# Editing a minibinder against a bacterial PIN family toxin

The target is a putative bacterial toxin-antitoxin system toxin component of the PIN family.

Target sequence: MKIVLDTNVLISSILIEGSITDIALTKAEKYHDILCSDKIYGELVKALMLPKFDKYISRYRRKKFMESFENRATFVKVEEVINACRDPKDNMFLELAVSAKADLIITGDKDLLELNPFRGTQIISPKEFIEQI

Starting binder sequence: QDDEDERRERREELRRMRAIVRRLKEFFEALRDDDDDGDDEDRREIERILRAIDLFEDMLDDYEEDPGDGDLYEIILSIFEDIVERFAEFLQ

Predicted structure:
């Protein structure tokens, strides 16, 4: 399946080994096609390298994670403009999903989850993904 | 919607979550102290859960100093969900 991951799912996946989000990311990498865009990747890099994470995750681990993710993800050019989210920053996930005809968006964000389904894309939690897919 | 209402709801939800996590911490600390025969896998899982609880508490303290950080709020919720799931699985 073609999958879009919320940046907060990605960040939380490296905080706790064996967590729900770590398991979800591992499953997506092993059996599915993880999609990304230049905009989403740029926001992920900015968010993950914030100083507030220095006491939780070494810069080395964050860099290794970003390199691995960039090598594993399929990058798609986004040509859609979508204004559906309460937080405009989250529109980028919908724009990628529509542009790529993604099957899933995986997120813990209630505002995104409430938009399920969005134009043929299912929007589900990491727990639902582990249990149902 | 009104940002003040949302921040108030987040604070209330986080307060309830902190109370739950505090009770789980007491449970696992007591269980760790009583387990002298030591199934090594159970002991390792108890230690993982206690570390996740410490992480939750530390990140919640950070959030309380910057309560407009919606991304941090979502990460804290993810950690909380993971703690609850580990507790449920541990009881099986």
């Amino acid at each position: 399946m073609k999958i879009v991951l919320d940046t907060n799912v990605l960040i939380s996946s490296i905080l706790i080994e064996g967590s729900i989000t770590d398991i979800a990311l591992t499953k997506a990498e092993k059996y599915h096609d993880i999609l990304c865009s230049d905009k989403i990747y740029g926001e992920l890099v900015k968010a993950l390298m914030l100083p507030k994470f220095d006491k939780y995750i070494s810069r080395y681990r964050r860099k290794k994670f970003m390199e691995s993710f960039e090598n594993r993800a399929t990058f798609v050019k986004v040509e859609e403009v979508i204004n559906a989210c309460r937080d405009p920053k989250d529109n980028m996930f919908l724009e990628l999903a529509v542009s790529a005809k993604a099957d899933l968006i995986i997120t813990g964000d209630k505002d995104l989850l409430e938009l399920n389904p969005f134009r043929g894309t299912q929007i589900i939690s990491p727990k639902e993904f582990i249990e149902q897919i | 919607q009104d940002d003040e209402d949302e921040r108030r709801e987040r604070r209330e939800e986080l307060r309830r979550m902190r109370a739950i996590v505090r009770r789980l911490k007491e449970f696992f600390e007591a269980l760790r102290d009583d387990d002298d025969d030591g199934d090594d896998e159970d002991r390792r899982e108890i230690e993982r859960i206690l570390r996740a609880i410490d992480l939750f508490e530390d990140m919640l303290d950070d959030y309380e100093e910057d309560p407009g950080d919606g991304d941090l709020y979502e990460i804290i919720l993810s950690i909380f969900e993971d703690i609850v799931e580990r507790f449920a699985e541990f009881l099986q």

All structures and effects on binding here are computed predictions, presumably reasonable but not measured.

## Mutant 1: E6->R/G70->K

Problem: In the starting binder, our first template, E6 in helix 1 and G70 in helix 3 make no lasting target contact. Does E6->R/G70->K leave binding unchanged?

Solution: No, predicted binding goes up, and this mutant becomes the template. K70 forms salt bridges with target D87, D90, D109 and D111. R6 pairs with target D111 and rests against target R86 despite their like charges. Both edits bring positive charge to an acidic patch, which probably explains the gain, though neither can be credited alone.

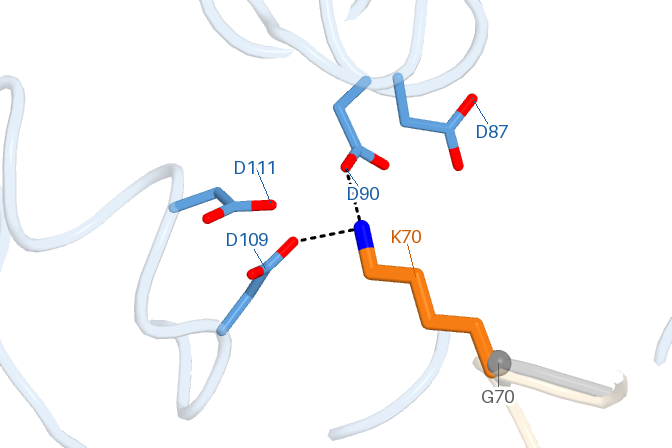
G70->K near target D87, D90, D109 and D111, with the old residue gray, the new one orange and target residues blue. In every panel, a dashed line is a polar contact in that particular model; the discussion ignores those that don't recur across predictions.

## Mutant 2: E74->N

Problem: Binder E74, in helix 3, hydrogen bonds to target N8 but lies against target D109 and near target D6, both negative like itself. How would E74->N change the interaction?

Solution: It is predicted to strengthen it, and the edit joins the template. N74 still touches target D109, although the bond to N8 is gone, as is binder K70's salt bridge to target D111. Relief of charge repulsion likely outweighs those losses.

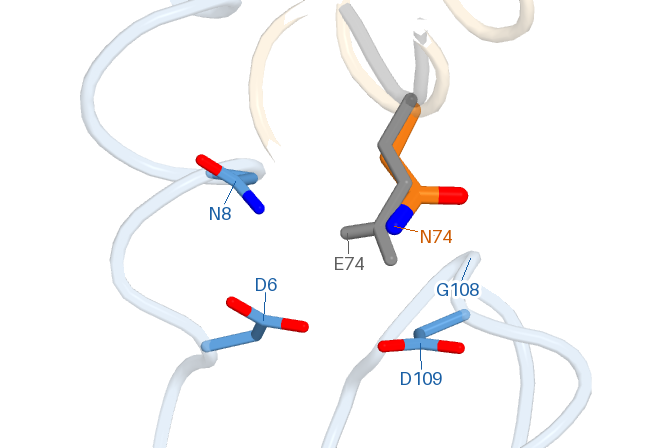
E74->N with target D6, N8, G108 and D109.

## Mutant 3: K70->Y

Problem: Binder K70 lies against target D87 and forms salt bridges with it, D90 and D109. Does K70->Y help or hurt?

Solution: It hurts predicted binding, so K70 stays. Y70 touches and hydrogen bonds to target D109, but the salt bridges vanish, and binder R6 no longer rests on target R86. A neutral ring seems a poor substitute for a positive charge among these aspartates.

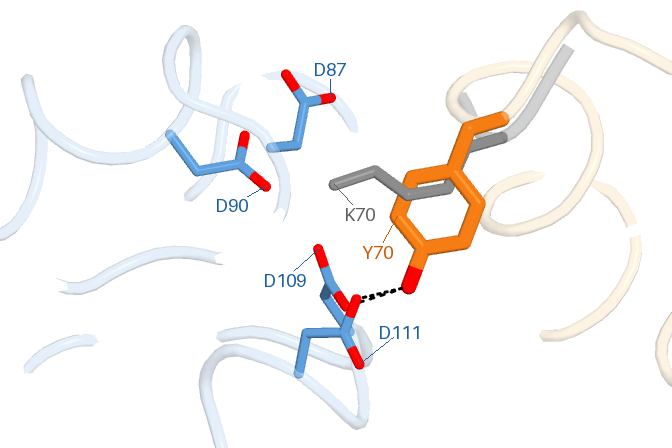
K70->Y with target D87, D90, D109 and D111.

## Mutant 4: R6->Q/E85->L

Problem: Binder R6 touches target R86 and pairs with target D111 and E114. Binder E85, in helix 3, touches target I20 and pairs with target K127. Does R6->Q/E85->L retain less affinity than the template?

Solution: Yes, it is predicted to retain less and is dropped. Q6 still meets target R86 and L85 still meets target I20, but neither can form a salt bridge. Binder R86 gains a hydrogen bond to the target G18 backbone, while binder S78 loses its bond to target S12. Lost charge pairing is the likely cost, at either position or both.

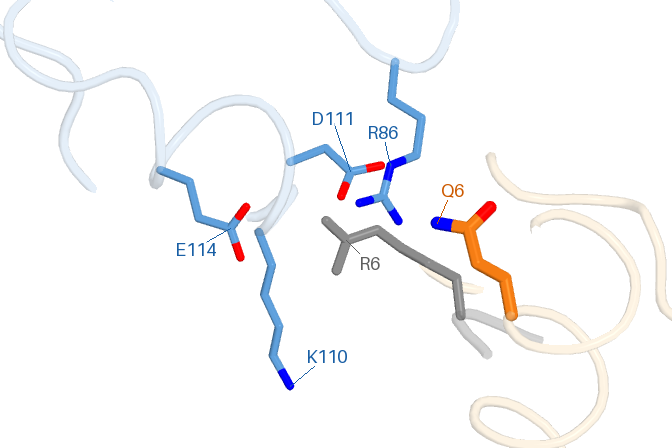
R6->Q with target R86, K110, D111 and E114.

## Mutant 5: R6->Q/D82->M

Problem: Binder R6 pairs with target D111 and E114. Binder D82, in helix 3, sits against target S19 and hydrogen bonds to the target I20 backbone. Which direction does binding move with R6->Q/D82->M?

Solution: Sharply downward in the prediction, and the template stands. The binder cannot be placed reliably, so its new contacts are unknown. Mutant 4 shares R6->Q and suffers less, which casts suspicion on D82->M. Methionine probably cannot replace aspartate as a hydrogen bond acceptor for the target loop.

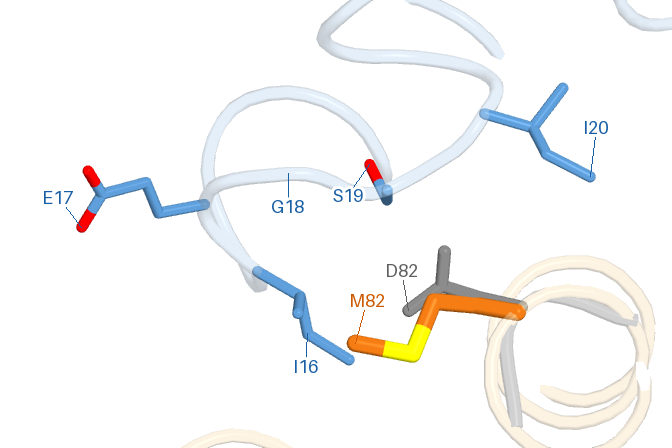
D82->M with target I16, E17, G18, S19 and I20.

## Mutant 6: D62->L/L77->A

Problem: Binder D62, in helix 2, pairs with target K55 and hydrogen bonds to target Y56. Binder L77, in helix 3, grazes target G108. How would you rate D62->L/L77->A?

Solution: Most likely neutral for predicted binding, and it is not kept. L62 only brushes target K52, A77 has no lasting contact, and binder M59 loses its contact with target L15 and its backbone bond to Y56. Binder D58 takes over D62's links to target K55 and Y56, which may compensate.

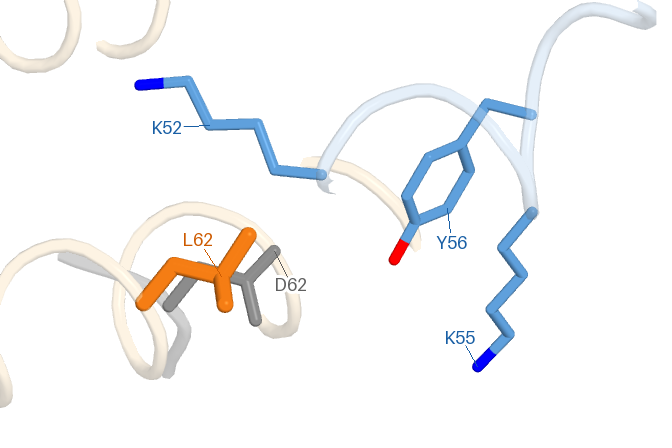
D62->L with target K52, K55 and Y56.

## Mutant 7: L55->I

Problem: Binder L55, in helix 2, nestles against target I16 and Y56. Does L55->I leave binding unchanged?

Solution: Yes, predicted binding is about the same, and L55 stays. I55 keeps target Y56 but loses I16. Hydrogen bonds around Y56 rearrange, and binder D58 gains a salt bridge to target K55. The lost contact appears either minor or offset by these shifts.

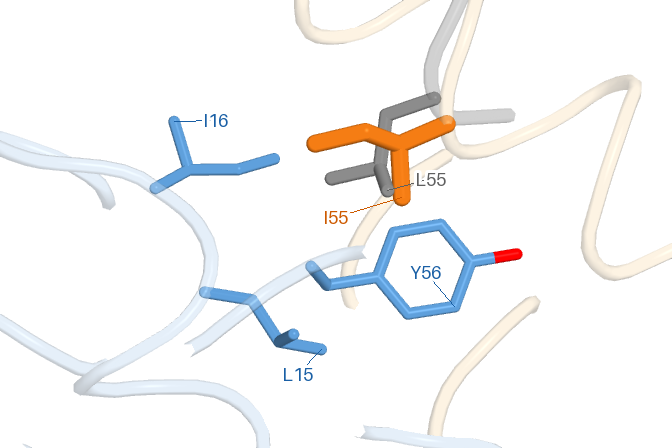
L55->I with target L15, I16 and Y56.

## Mutant 8: K70->E/D71->E

Problem: Binder K70 pairs with target D87, D90 and D109. Its neighbor D71 touches and hydrogen bonds to target N8 and pairs with target K89. How would K70->E/D71->E change the interaction?

Solution: It is expected to weaken it greatly, and neither edit is kept. E70 has no stable partner, and E71 turns to target K52. Binder N74 and I75 lose touch with target D109 and N8, respectively. The acidic patch plausibly repels E70, though the longer side chain at 71 may share the blame.

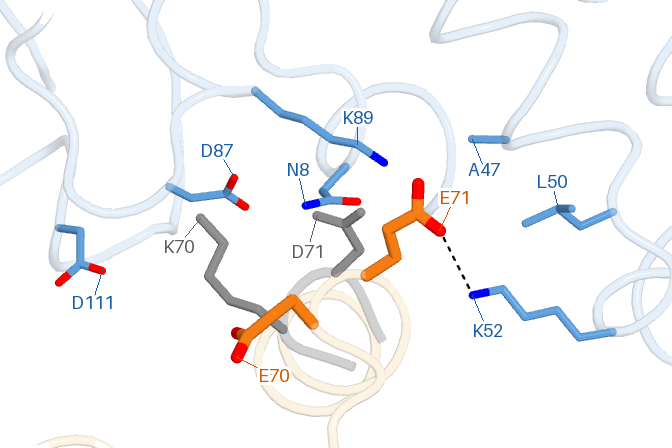
K70->E/D71->E with target N8, A47, L50, K52, D87, K89 and D111.

## Mutant 9: S78->L

Problem: Binder S78, midway along helix 3, hydrogen bonds to target S12. Does S78->L help or hurt?

Solution: It helps predicted binding, and L78 enters the template. Leucine gives up the hydrogen bond but fits against target V9, S12, T21 and P126, while binder R86 gains a bond to the target G18 backbone. The larger side chain probably fills a partly nonpolar hollow, burying surface that serine cannot reach.

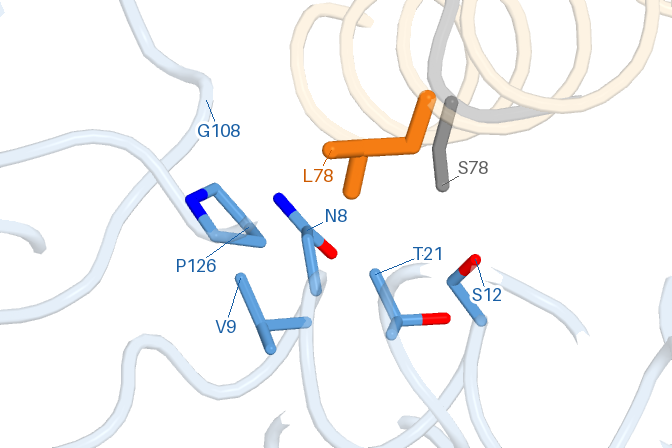
S78->L with target N8, V9, S12, T21, G108 and P126.

## Mutant 10: R86->F

Problem: Binder R86, late in helix 3, hydrogen bonds to the backbone of target E17 and G18. Does R86->F retain less affinity than the template?

Solution: No, computed affinity is about the same, and the template keeps R86. F86 makes no lasting target contact. The arginine's bonds may be worth little because water can satisfy that backbone equally well.

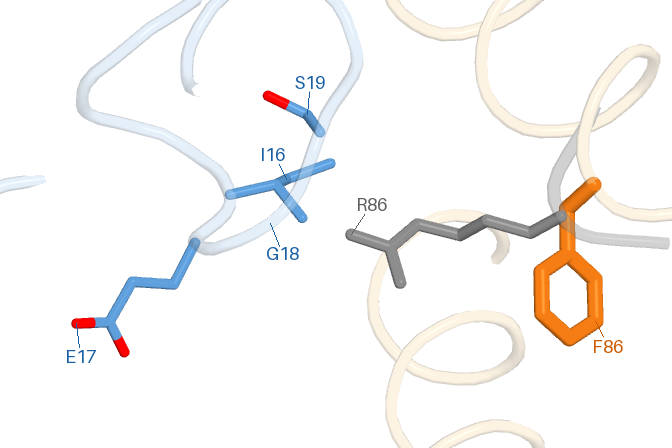
Binder R86->F with target I16, E17, G18 and S19.

## Mutant 11: D54->E/A88->T

Problem: Binder D54 in helix 2 and A88 in helix 3 have no regular contact with the target. Which direction does binding move with D54->E/A88->T?

Solution: Predicted binding stays essentially flat, and the template is unchanged. Neither E54 nor T88 engages the target, so these modest edits presumably fall outside the interface.

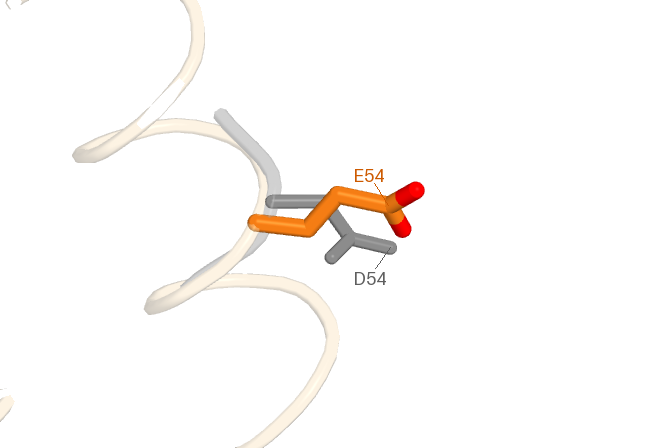
D54->E, with no target residue near enough to draw.

## Mutant 12: R6->K

Problem: Binder R6 leans on the like-charged target R86 and pairs with target D111. How does R6->K rate as a change to binding?

Solution: Probably neutral, by the prediction, so R6 remains. K6 keeps the salt bridge to target D111 and stays near target R86 without resting on it. Since both mutants carrying Q6 fare worse, charge may matter more here than shape, although each of those has a second edit.

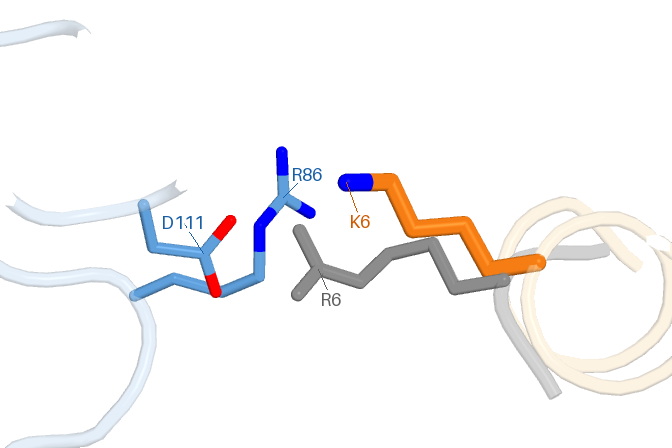
R6->K with target R86 and D111.

## Mutant 13: A30->G/R86->F

Problem: Binder A30, in helix 1, has no stable target contact, while binder R86 bonds to the backbone of target E17 and G18. Does A30->G/R86->F leave binding unchanged?

Solution: Yes, modelled binding is roughly unchanged, and neither edit is adopted. G30 and F86 do not engage the target, and binder K70 no longer lies against target D87. As in mutant 10, the arginine's hydrogen bonds look dispensable.

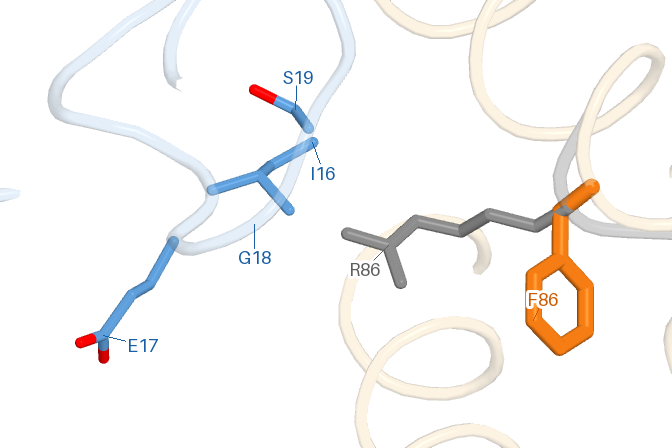
Binder R86->F beside target I16, E17, G18 and S19.

## Mutant 14: M59->F

Problem: Binder M59, in helix 2, sits against target L15, F53 and Y56, and its backbone hydrogen bonds to Y56. How would M59->F change the interaction?

Solution: The prediction suggests little change, and M59 stays. F59 covers the same target residues without the backbone bond, while binder D58 replaces binder D62 in bonding to target K55 and Y56. Phenylalanine apparently serves this hydrophobic patch about as well as methionine.

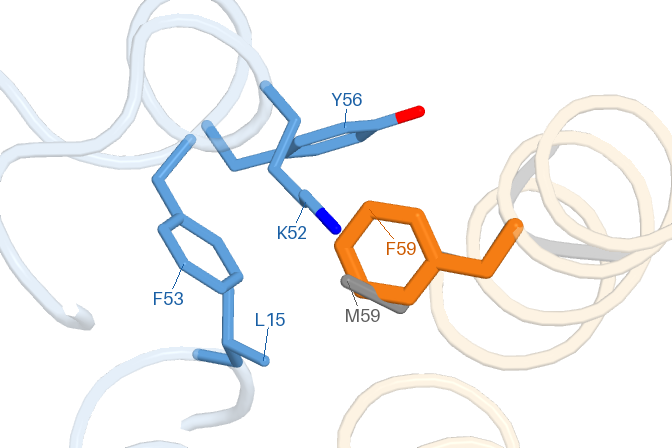
M59->F with target L15, K52, F53 and Y56.

## Mutant 15: D62->E/E85->M

Problem: Binder D62 bonds to target K55 and Y56. Binder E85 touches target I20 and K127, forming a salt bridge with the latter. Does D62->E/E85->M help or hurt?

Solution: Neither, as far as predicted binding goes, and the template stands. E62 only grazes target K52, M85 keeps just target I20, and binder D58 and M59 lose their backbone bonds to target Y56. The contacts do not explain why these losses cost so little. The tolerance at 85 does hint that R6->Q contributes to the decline in mutant 4.

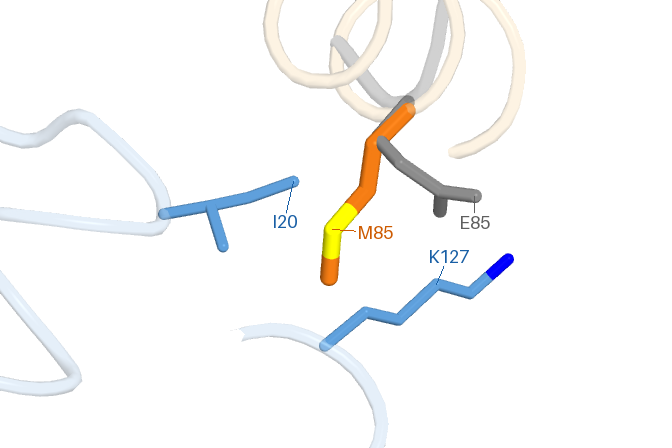
E85->M with target I20 and K127.

## Mutant 16: E13->G

Problem: Binder E13, in helix 1, forms a salt bridge with target K110. Does E13->G retain less affinity than the template?

Solution: No, its expected affinity is much the same, and E13 is retained. G13 loses the salt bridge, and binder K70 stops resting on target D87. An exposed charge pair often gains little over contact with water, which may be the case here.

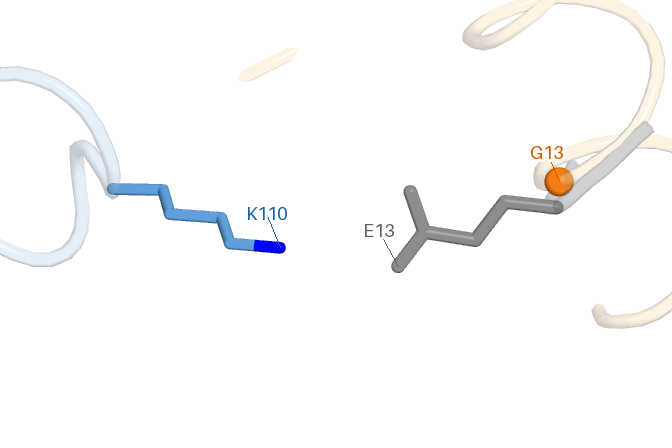
E13->G with target K110.

## Mutant 17: Y73->K/E81->N

Problem: In binder helix 3, Y73 brushes target K110 and E81 lies against target I20. Which way does binding move with Y73->K/E81->N?

Solution: Predicted binding moves downward, and both edits are dropped. K73 finds no lasting partner, N81 hardly reaches target I20, and binder R6 loses its salt bridge to target D111. The shorter side chain at 81 may cover I20 too poorly, or target K110 may repel K73. This mutant cannot separate the two.

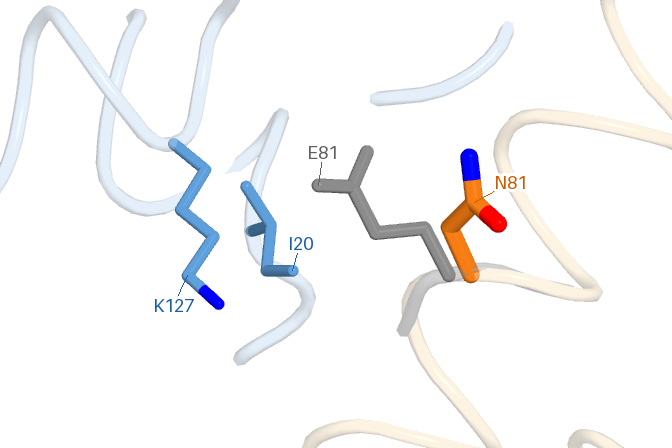
E81->N with target I20 and K127.

## Mutant 18: M59->V

Problem: Binder M59 spans target L15, F53 and Y56, with a backbone hydrogen bond to Y56. How would you rate M59->V?

Solution: Most likely harmful to predicted binding, so M59 is kept. V59 touches only target Y56. Binder D71 loses its salt bridge to target K89, though binder N74 gains contact with target N8. Valine is probably too short for a patch that methionine and phenylalanine both cover.

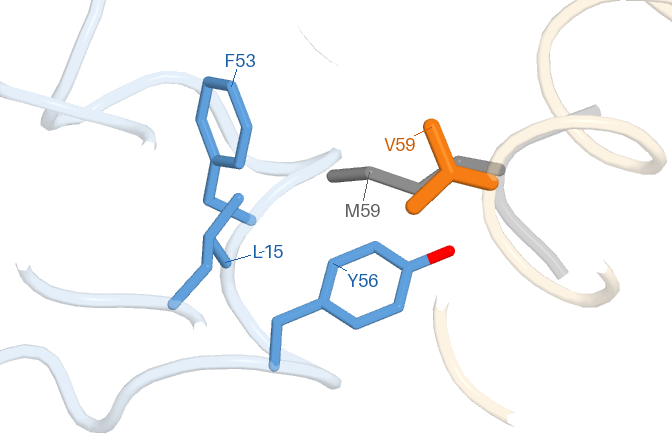
M59->V with target L15, F53 and Y56.

## The final design: E6->R/G70->K/E74->N/S78->L

The best design is mutant 9, which carries forward the edits of mutants 1 and 2. It is predicted to bind far better than the starting binder, and its interface is modelled with confidence.

Final binder sequence: QDDEDRRRERREELRRMRAIVRRLKEFFEALRDDDDDGDDEDRREIERILRAIDLFEDMLDDYEEDPGDKDLYNIILLIFEDIVERFAEFLQ

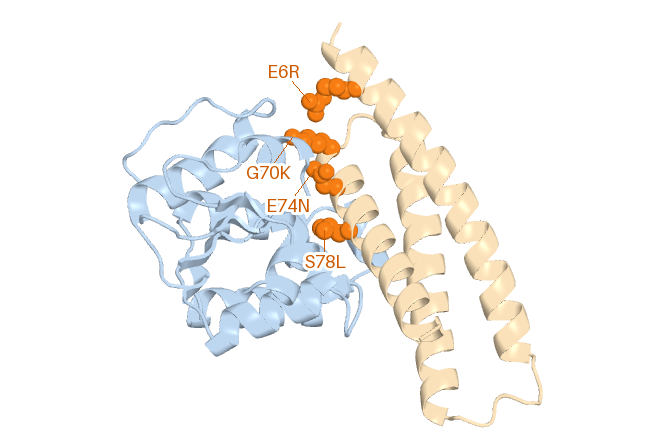
The whole final complex, with the target pale blue, the binder pale orange and side chains that differ from the start as orange spheres.

## What this target wants from a binder

The predictions favor positive charge facing the acidic patch of target D87, D90, D109 and D111. Lysine at binder position 70 is the clearest case, with arginine or lysine at 6 as likely support. At binder position 74, close to target D6 and D109, neutral asparagine is preferred to glutamate.

They also favor nonpolar side chains with enough reach: leucine at binder position 78 against target V9, S12, T21 and P126, and methionine or phenylalanine at 59 across target L15, F53 and Y56. Binder I75 and I79 add nonpolar contact but are untested. Binder D71, which bonds to target N8 and K89, and binder E81 and D82, which meet the target around I20, seem worth keeping, although that evidence comes from paired edits. Binder positions 13, 62 and 86, and probably 85, tolerate losing their polar contacts.

The predictions argue against tyrosine or an acid at binder position 70, negative charge at 74, short side chains at 59 and 78, and probably against giving up the aspartate at 82 that holds the target's backbone.